Interviewer: The target is a DUF3224 domain-containing protein from Faecalibacterium, possibly just one domain of it: MTEHRYQIQVSTQLGMRRGTLTWTEQGSALQGTLHFLHRANPFSGQVCSAGRRAFSGQIQTLVSRIPYQADCVLAGSGLTGTFHTASGDYSIVGEAFGPESTLSEETT

The starting binder is a 79-residue minibinder: GLSEEEMRELRAMRDIFYLAVDFTIDDNPDLLAEAEARRRARGAENPEEAWDEDFYRRVLSRASRRYRRYMRRLLRALA

The two are predicted to dock like this:
């Protein structure tokens, strides 16, 4: 199983915060973890065409829980996307990190 | 009662309020250390039991002016 790893910046109305997305893929399904605001939050979703990934979960924080639907595009070592939440959309920009194995599994 | 649209707006404001609390804790290492200690003492799986009104008041007193605007908007809507 291949692990995808991205360091991300999440832009909100309150400013930018850093986090990490990691996930594995089994066929068209994906499962992973969002590390954000001191919590590891599981998510699941789908591998889509043209480098797209769609997944959903909850951001469980120290004091709250924020459900979301995410849409991302992988291109080269980069990731761009959006968390869609009830309070608004939060932009995501990321870069791959760690072993180069995640890059070898990207297709054109 | 409130309409479905009004309820959506209140939930959105509540979510921003809690995000502002989380950002304030993240910006203040002493609050973060206290928050983590409380979670550890409570078994880590019951965050609401680790947090009381006194802790929230301390967090709110430390919130930046930007975050306070969102917090005050929600508090007025609930009053």
């Amino acid at each position: 199983m291949t692990e995808h790893r991205y360091q991300i910046q999440v832009s909100t109305q309150l400013g930018m915060r850093r986090g990490t997305l990691t996930w594995t893929e089994q066929g068209s399904a994906l499962q992973g973890t969002l590390h954000f605001l001191h919590r590891a939050n599981p998510f699941s979703g789908q591998v889509c065409s043209a480098g797209r990934r769609a997944f959903s979960g909850q951001i469980q924080t120290l004091v709250s829980r924020i459900p979301y639907q995410a849409d991302c595009v992988l291109a080269g070592s980069g990731l761009t996307g959006t968390f869609h939440t009830a309070s608004g959309d939060y932009s995501i920009v990321g870069e791959a990190f760690g072993p180069e194995s995640t890059l070898s599994e990207e297709t054109t | 009662g409130l309409s479905e649209e009004e309820m959506r707006e209140l939930r959105a404001m509540r979510d921003i309020f809690y995000l502002a609390v989380d950002f304030t804790i993240d910006d203040n290492p002493d609050l973060l250390a206290e928050a983590e200690a409380r979670r550890r003492a409570r078994g880590a799986e019951n965050p609401e039991e680790a947090w009381d009104e006194d802790f929230y008041r301390r967090v709110l007193s430390r919130a930046s002016r930007r975050y306070r605007r969102y917090m005050r908007r929600l508090l007025r809507a609930l009053a």

Where do they meet?

Designer: The binder's first helix lies across the target's Leu14, Arg17, Leu37, His38, Ser87 and the loop from Thr61 to Ser64. Its other helices and a loop add contacts. No binder here has been made or tested, so all structures and outcomes are computed.

Interviewer: The first candidate is Asp15→Gln/Tyr18→Leu/Leu32→Tyr. On the target, Asp15 grazes Ala86 and Ser87, Tyr18 rests on Val63 and Ser64, and Leu32 meets His38. Would these swaps improve our hit?

Designer: Yes, a predicted improvement, and it becomes the running best. Gln15 hydrogen-bonds to the target's Thr85, Ser87 and Tyr90 and lies against Ile66. Leu18 keeps Val63, and Tyr32 adds Leu62. Glutamine's longer reach plausibly helps, though the swaps share the credit.

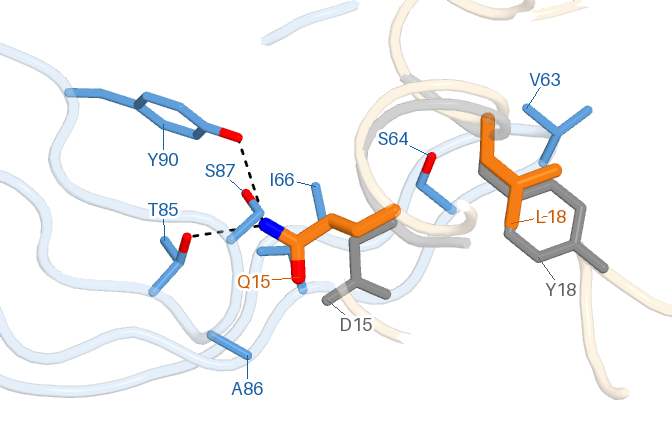
Asp15→Gln and Tyr18→Leu, with old side chains gray, new ones orange, and target residues including Val63, Thr85, Ser87 and Tyr90 blue. The close-ups each come from a single predicted structure, whose polar contacts are dashed; the text counts only contacts that most of the models share.

Interviewer: Val21 touches the target's Val63, Phe23 covers its Leu14, Arg17 and Leu37, and Asp27 forms a salt bridge with that arginine. Would Val21→Leu/Phe23→Asn/Asp27→Ile be a step backward?

Designer: Yes, predicted binding worsens sharply. The binder has no reliable placement, so there are no new contacts to read. Replacing a ring on a greasy patch with a small polar group is one possible cause.

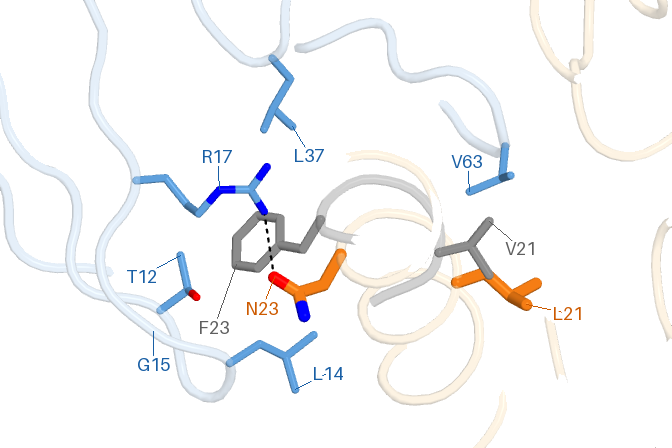
Phe23→Asn and Val21→Leu, with the target's Leu14, Arg17, Leu37 and Val63.

Interviewer: Arg66 leans on the target's Leu14 and hydrogen-bonds to its backbone. Tell me what Arg66→Glu does to affinity.

Designer: It leaves predicted affinity about unchanged, so the running best stays. Glu66 makes no lasting contact, which suggests the arginine's contribution is dispensable.

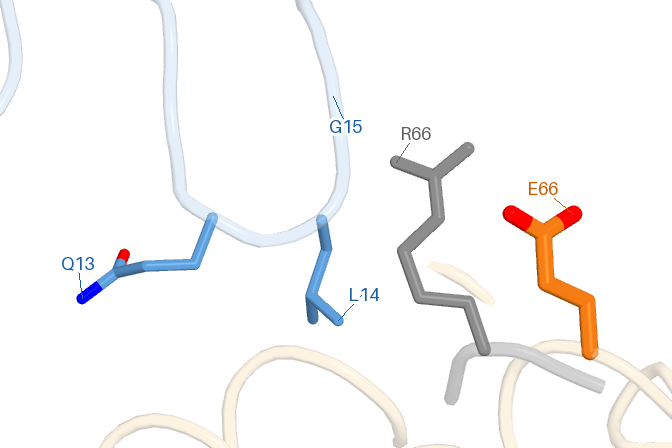
Arg66→Glu, with the target's Gln13, Leu14 and Gly15.

Interviewer: Next is Gln15→Ser/Arg39→Lys. Gln15 bonds to the target's Thr85, Ser87 and Tyr90, and the binder's Arg39 sits near the target's own Arg39. Would this variant improve on the running best?

Designer: No, a predicted setback. Ser15 only brushes Ser87, and Lys39 still puts positive charge beside the target's arginine. Serine is probably too short to span those polar partners, though it isn't tried alone.

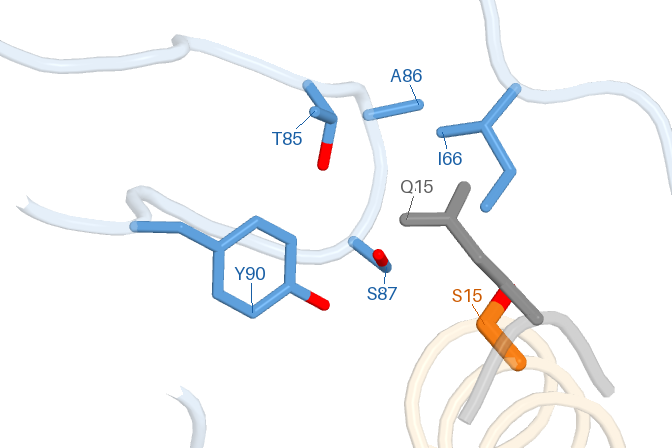
Gln15→Ser, with the target's Ile66, Thr85, Ser87 and Tyr90.

Interviewer: Trp51, in a binder loop, lies on the target's Leu62 and Val63 and hydrogen-bonds to Leu62's backbone. Would Trp51→Tyr be a step backward?

Designer: No, a step forward in the predictions, and the new running best. Tyr51 preserves those contacts, and the binder's Arg39 now also bonds to Leu62's backbone. The smaller ring may let its neighbors settle better while still offering a flat face and a hydrogen-bond donor.

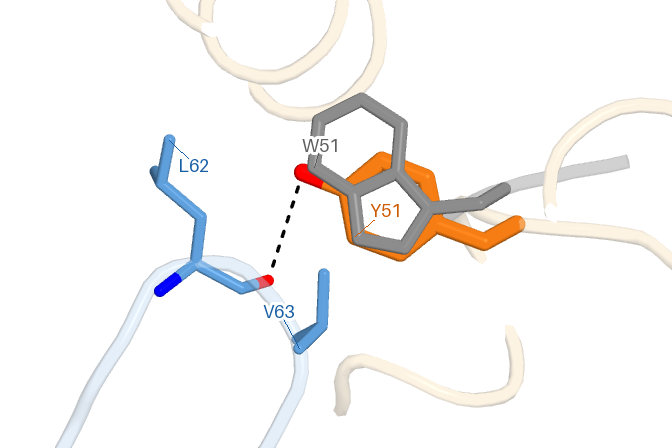
Trp51→Tyr, with the target's Leu62 and Val63.

Interviewer: Phe23 covers the target's Leu14, Arg17 and Leu37, Tyr32 meets His38 and Leu62, and Pro47 touches Val63 and Ser64. Tell me what Phe23→His/Tyr32→Phe/Pro47→Ile does to affinity.

Designer: It lowers predicted affinity. Phe32 and Ile47 retain their partners, but His23 loses Leu37. A smaller, more polar ring may suit that patch poorly, although losing the tyrosine's hydroxyl or the proline's stiffness could also matter.

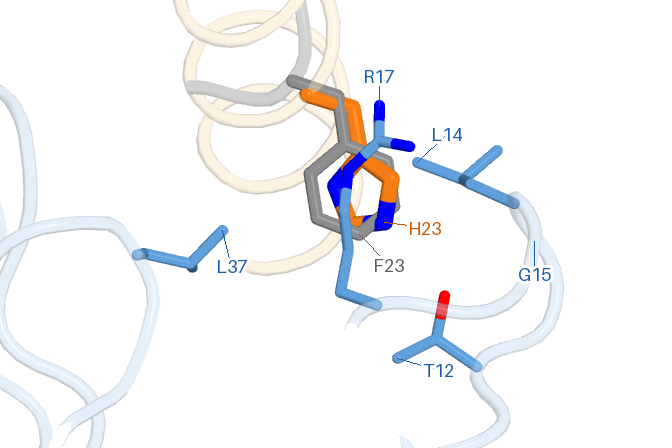
Phe23→His, with the target's Leu14, Arg17 and Leu37.

Interviewer: Leu19 sits against the target's Thr12 and Leu14, and Asn46 hydrogen-bonds to its Arg65. Would trading the running best for Leu19→Phe/Asn46→Arg improve our hit?

Designer: No, it's predicted to be a lateral change. Phe19 gives up Leu14 but reaches Ile66 and Tyr90. Arg46 holds no partner, and the binder's Gln15 loses its bonds to Thr85 and Ser87. Gains and losses may cancel.

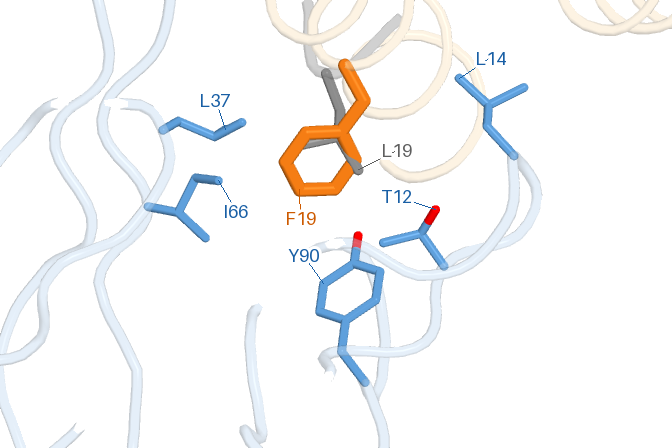
Leu19→Phe, with the target's Thr12, Leu14, Ile66 and Tyr90.

Interviewer: Leu74, in the binder's last helix, has no stable contact with the target. Would Leu74→Tyr be a step backward?

Designer: No, the prediction is a step forward, and Tyr74 carries over. It makes no stable contact either. The binder's Ala20 picks up the target's Leu14 while Ile16 lets go of it, but the contacts don't explain the gain.

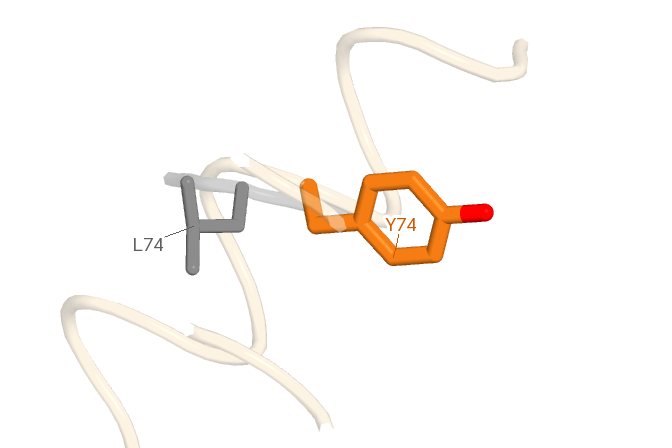
Leu74→Tyr, with no target residue near enough to draw.

Interviewer: Glu36 touches the target's Leu62, while Tyr51 covers Leu62 and Val63 and bonds to the backbone there. Tell me what Glu36→Asp/Tyr51→Ser does to affinity.

Designer: It lowers the computed affinity. Asp36 still meets Leu62, but Ser51 loses touch with the target. Other binder residues move in on that loop, apparently without making up for it. Both tryptophan and tyrosine reach it, so the missing ring is the likelier cause.

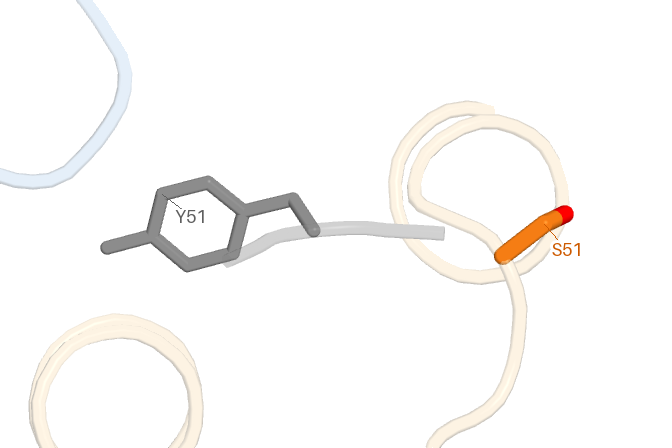
Tyr51→Ser, with the old binder overlaid on the new pose and no target residue near enough to draw.

Interviewer: Asp27 pairs with the target's Arg17. Would Asp27→Tyr improve on the running best?

Designer: No, the modelled change is sideways. Tyr27 finds no lasting partner, so that salt bridge appears expendable, perhaps because the binder's Asp26 also pairs with Arg17. It also hints that losing Asp27's charge doesn't by itself explain the collapse of the candidate with Ile27.

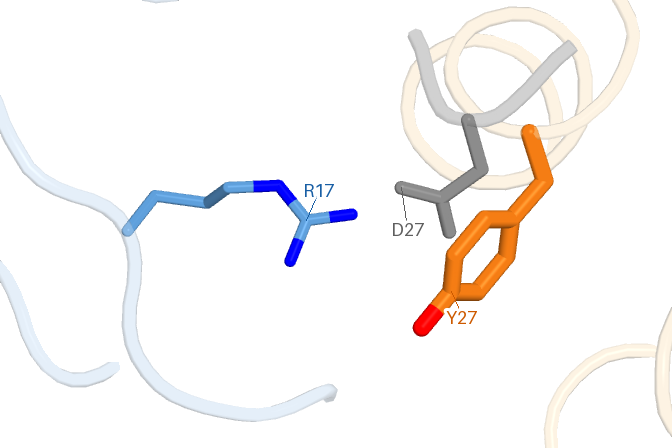
Asp27→Tyr, with the target's Arg17.

Interviewer: In the running best, Leu19 now contacts the target's Thr12, Leu14 and Tyr90. Would Leu19→Ile be a step backward?

Designer: No, more like standing still for predicted binding. Ile19 keeps Leu14 and Tyr90 and exchanges Thr12 for Ile66. Taken with the phenylalanine result, this suggests the position accepts sizable hydrophobic side chains of several shapes.

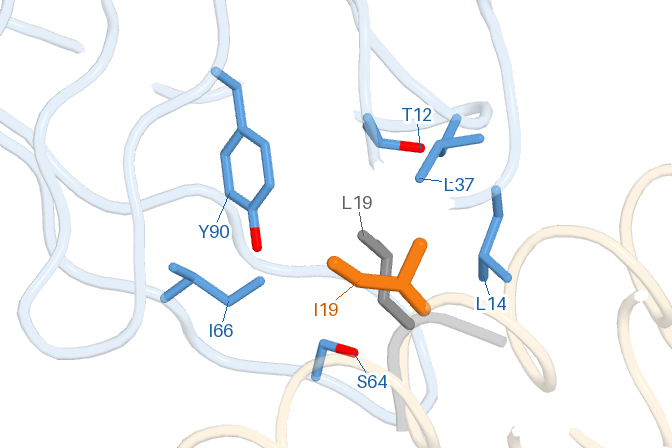
Leu19→Ile, with the target's Thr12, Leu14, Ile66 and Tyr90.

Interviewer: Tyr70 lies along the target's Gln13 and Leu14 and hydrogen-bonds to Gln13's backbone. Tell me what Tyr70→Phe does to affinity.

Designer: Predicted affinity stays about the same, and we keep the tyrosine. Phe70 remains on Leu14 but loses Gln13, so the hydroxyl seems to add little.

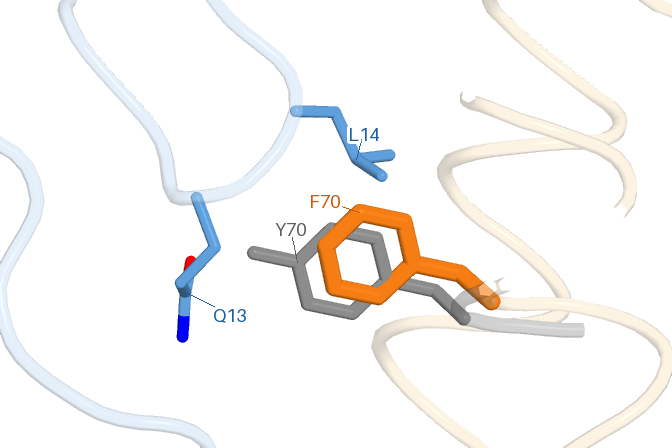
Tyr70→Phe, with the target's Gln13 and Leu14.

Interviewer: Ala37 makes no regular contact, while Tyr67 rests on the target's Leu14 and hydrogen-bonds to Arg17. Would moving to Ala37→Arg/Tyr67→His improve our hit?

Designer: Yes, a computed improvement, and both swaps join the running best. His67 stays against Leu14 and bonds to its backbone instead of to Arg17. The shorter ring may fit that backbone well. Arg37 has no steady partner, but an indirect contribution can't be excluded.

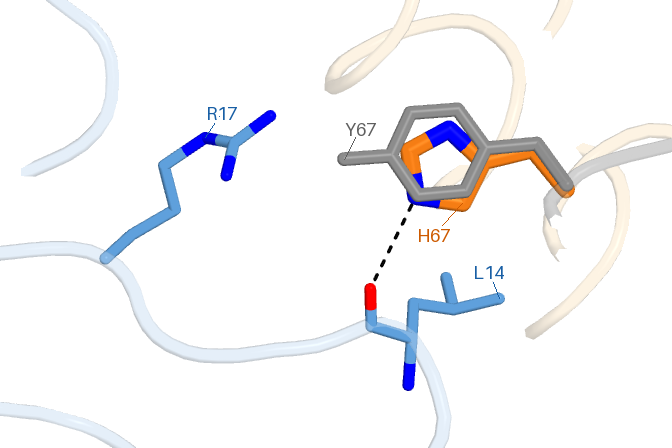
Tyr67→His, with the target's Leu14 and Arg17.

Interviewer: Ile16 touches the target's Gln13 and Leu14, and Glu48 only skims its Arg65. Would Ile16→Leu/Glu48→Ala be a step backward?

Designer: No, a predicted step forward, giving a new running best. Leu16 keeps both partners and adds Ser87. Ala48 forms a backbone-to-backbone hydrogen bond with the target's Val63, and the binder's Asp22 bonds to Val63's backbone too. Leucine may fill its space better, or alanine may let the loops draw closer; the effects aren't separated.

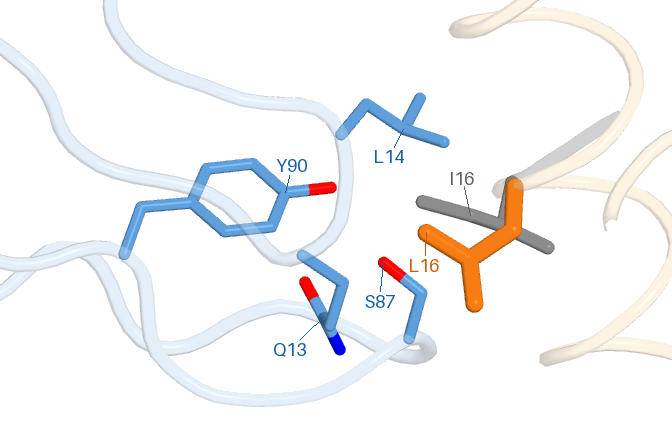
Ile16→Leu, with the target's Gln13, Leu14, Ser87 and Tyr90.

Interviewer: Leu78, near the binder's end, has no persistent target contact. Tell me what Leu78→Ile does to affinity.

Designer: It leaves predicted affinity essentially where it is, and leucine stays. Ile78 doesn't engage the target either, so the swap is probably too mild and remote to matter.

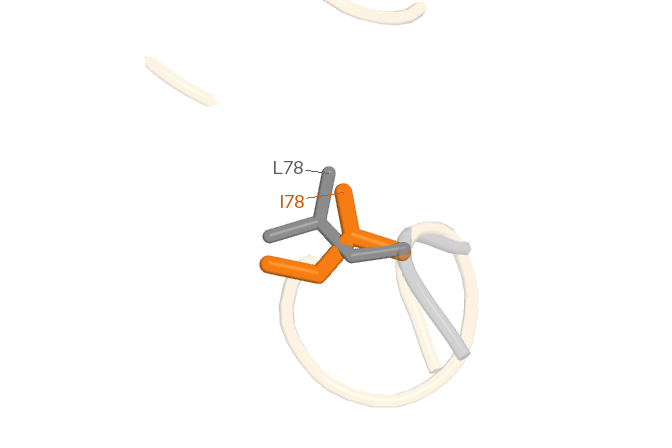
Leu78→Ile, with no target residue near enough to draw.

Interviewer: Gln15 bonds to the target's Thr85, Ser87 and Tyr90, Leu19 meets Leu14 and Tyr90, and Phe23 spans Leu14, Gly15, Arg17 and Leu37. Would Gln15→Leu/Leu19→Ser/Phe23→Met improve on the running best?

Designer: No, a large predicted setback. Leu15 touches Ser87, but its side chain cannot hydrogen-bond. Ser19 hardly reaches Leu14, and Met23 loses Gly15 and Leu37. Polar and hydrophobic contacts thin out together along one helix face, which probably explains the drop, though no single swap can be blamed.

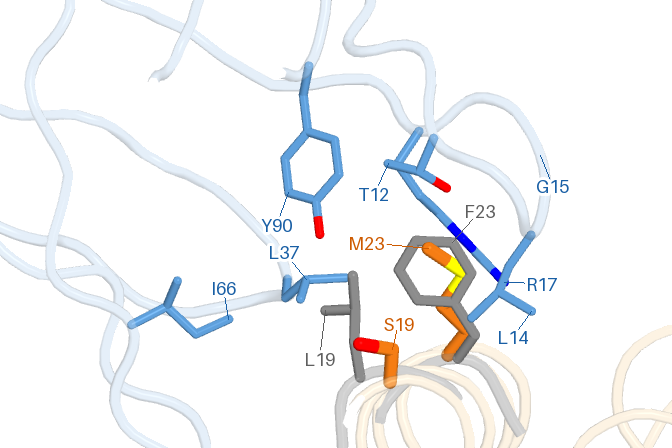
Phe23→Met and Leu19→Ser, with the target's Leu14, Gly15, Arg17, Leu37 and Tyr90.

Interviewer: Which design comes out best overall?

Designer: The one carrying Gln15, Leu16, Leu18, Tyr32, Arg37, Ala48, Tyr51, His67 and Tyr74. It is predicted to bind far better than the start, and its modelled interface is confident.

Its sequence is: GLSEEEMRELRAMRQLFLLAVDFTIDDNPDLYAEAERRRRARGAENPAEAYDEDFYRRVLSRASRRHRRYMRRYLRALA

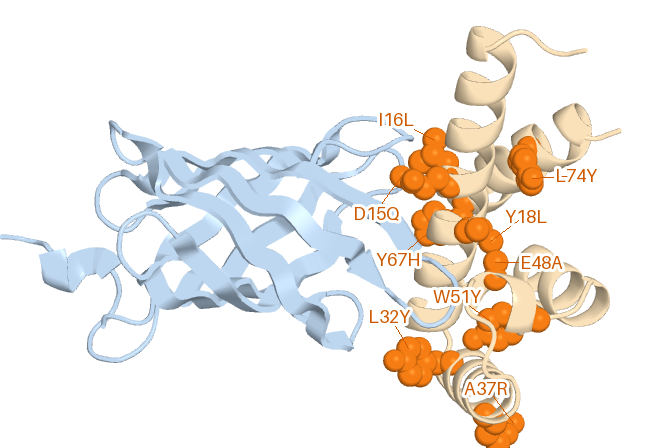
The whole final complex, with the target pale blue, the binder pale orange, and side chains that differ from the start as orange spheres.

Interviewer: So what does this target want from a binder?

Designer: The predictions favor a helix with glutamine at 15, reaching the target's Thr85, Ser87 and Tyr90, and a hydrophobic face over its Leu14 and Leu37. That face has leucine at 16, a sizable nonpolar residue at 19 and phenylalanine at 23. The binder's Asp22 bonds to the target's Thr61 and Ser64, and Asp26 to Arg17 and His38, though neither is varied.

At the target's Leu62 and Val63, the predictions favor a ring that can donate a hydrogen bond at binder position 51, tyrosine over tryptophan, with Tyr32 and Ala48 nearby. The binder's His67 suits the backbone of the target's Leu14, and Tyr74 helps for unclear reasons. Positions 27, 66, 70 and 78 each tolerate the single swap tried.

They disfavor serine at 15, 19 or 51, leucine at 15, and giving up Phe23. Those warnings all come from combined swaps, as does the support for Gln15, Leu16, Tyr32, Ala48 and His67, so each residue's share remains an inference.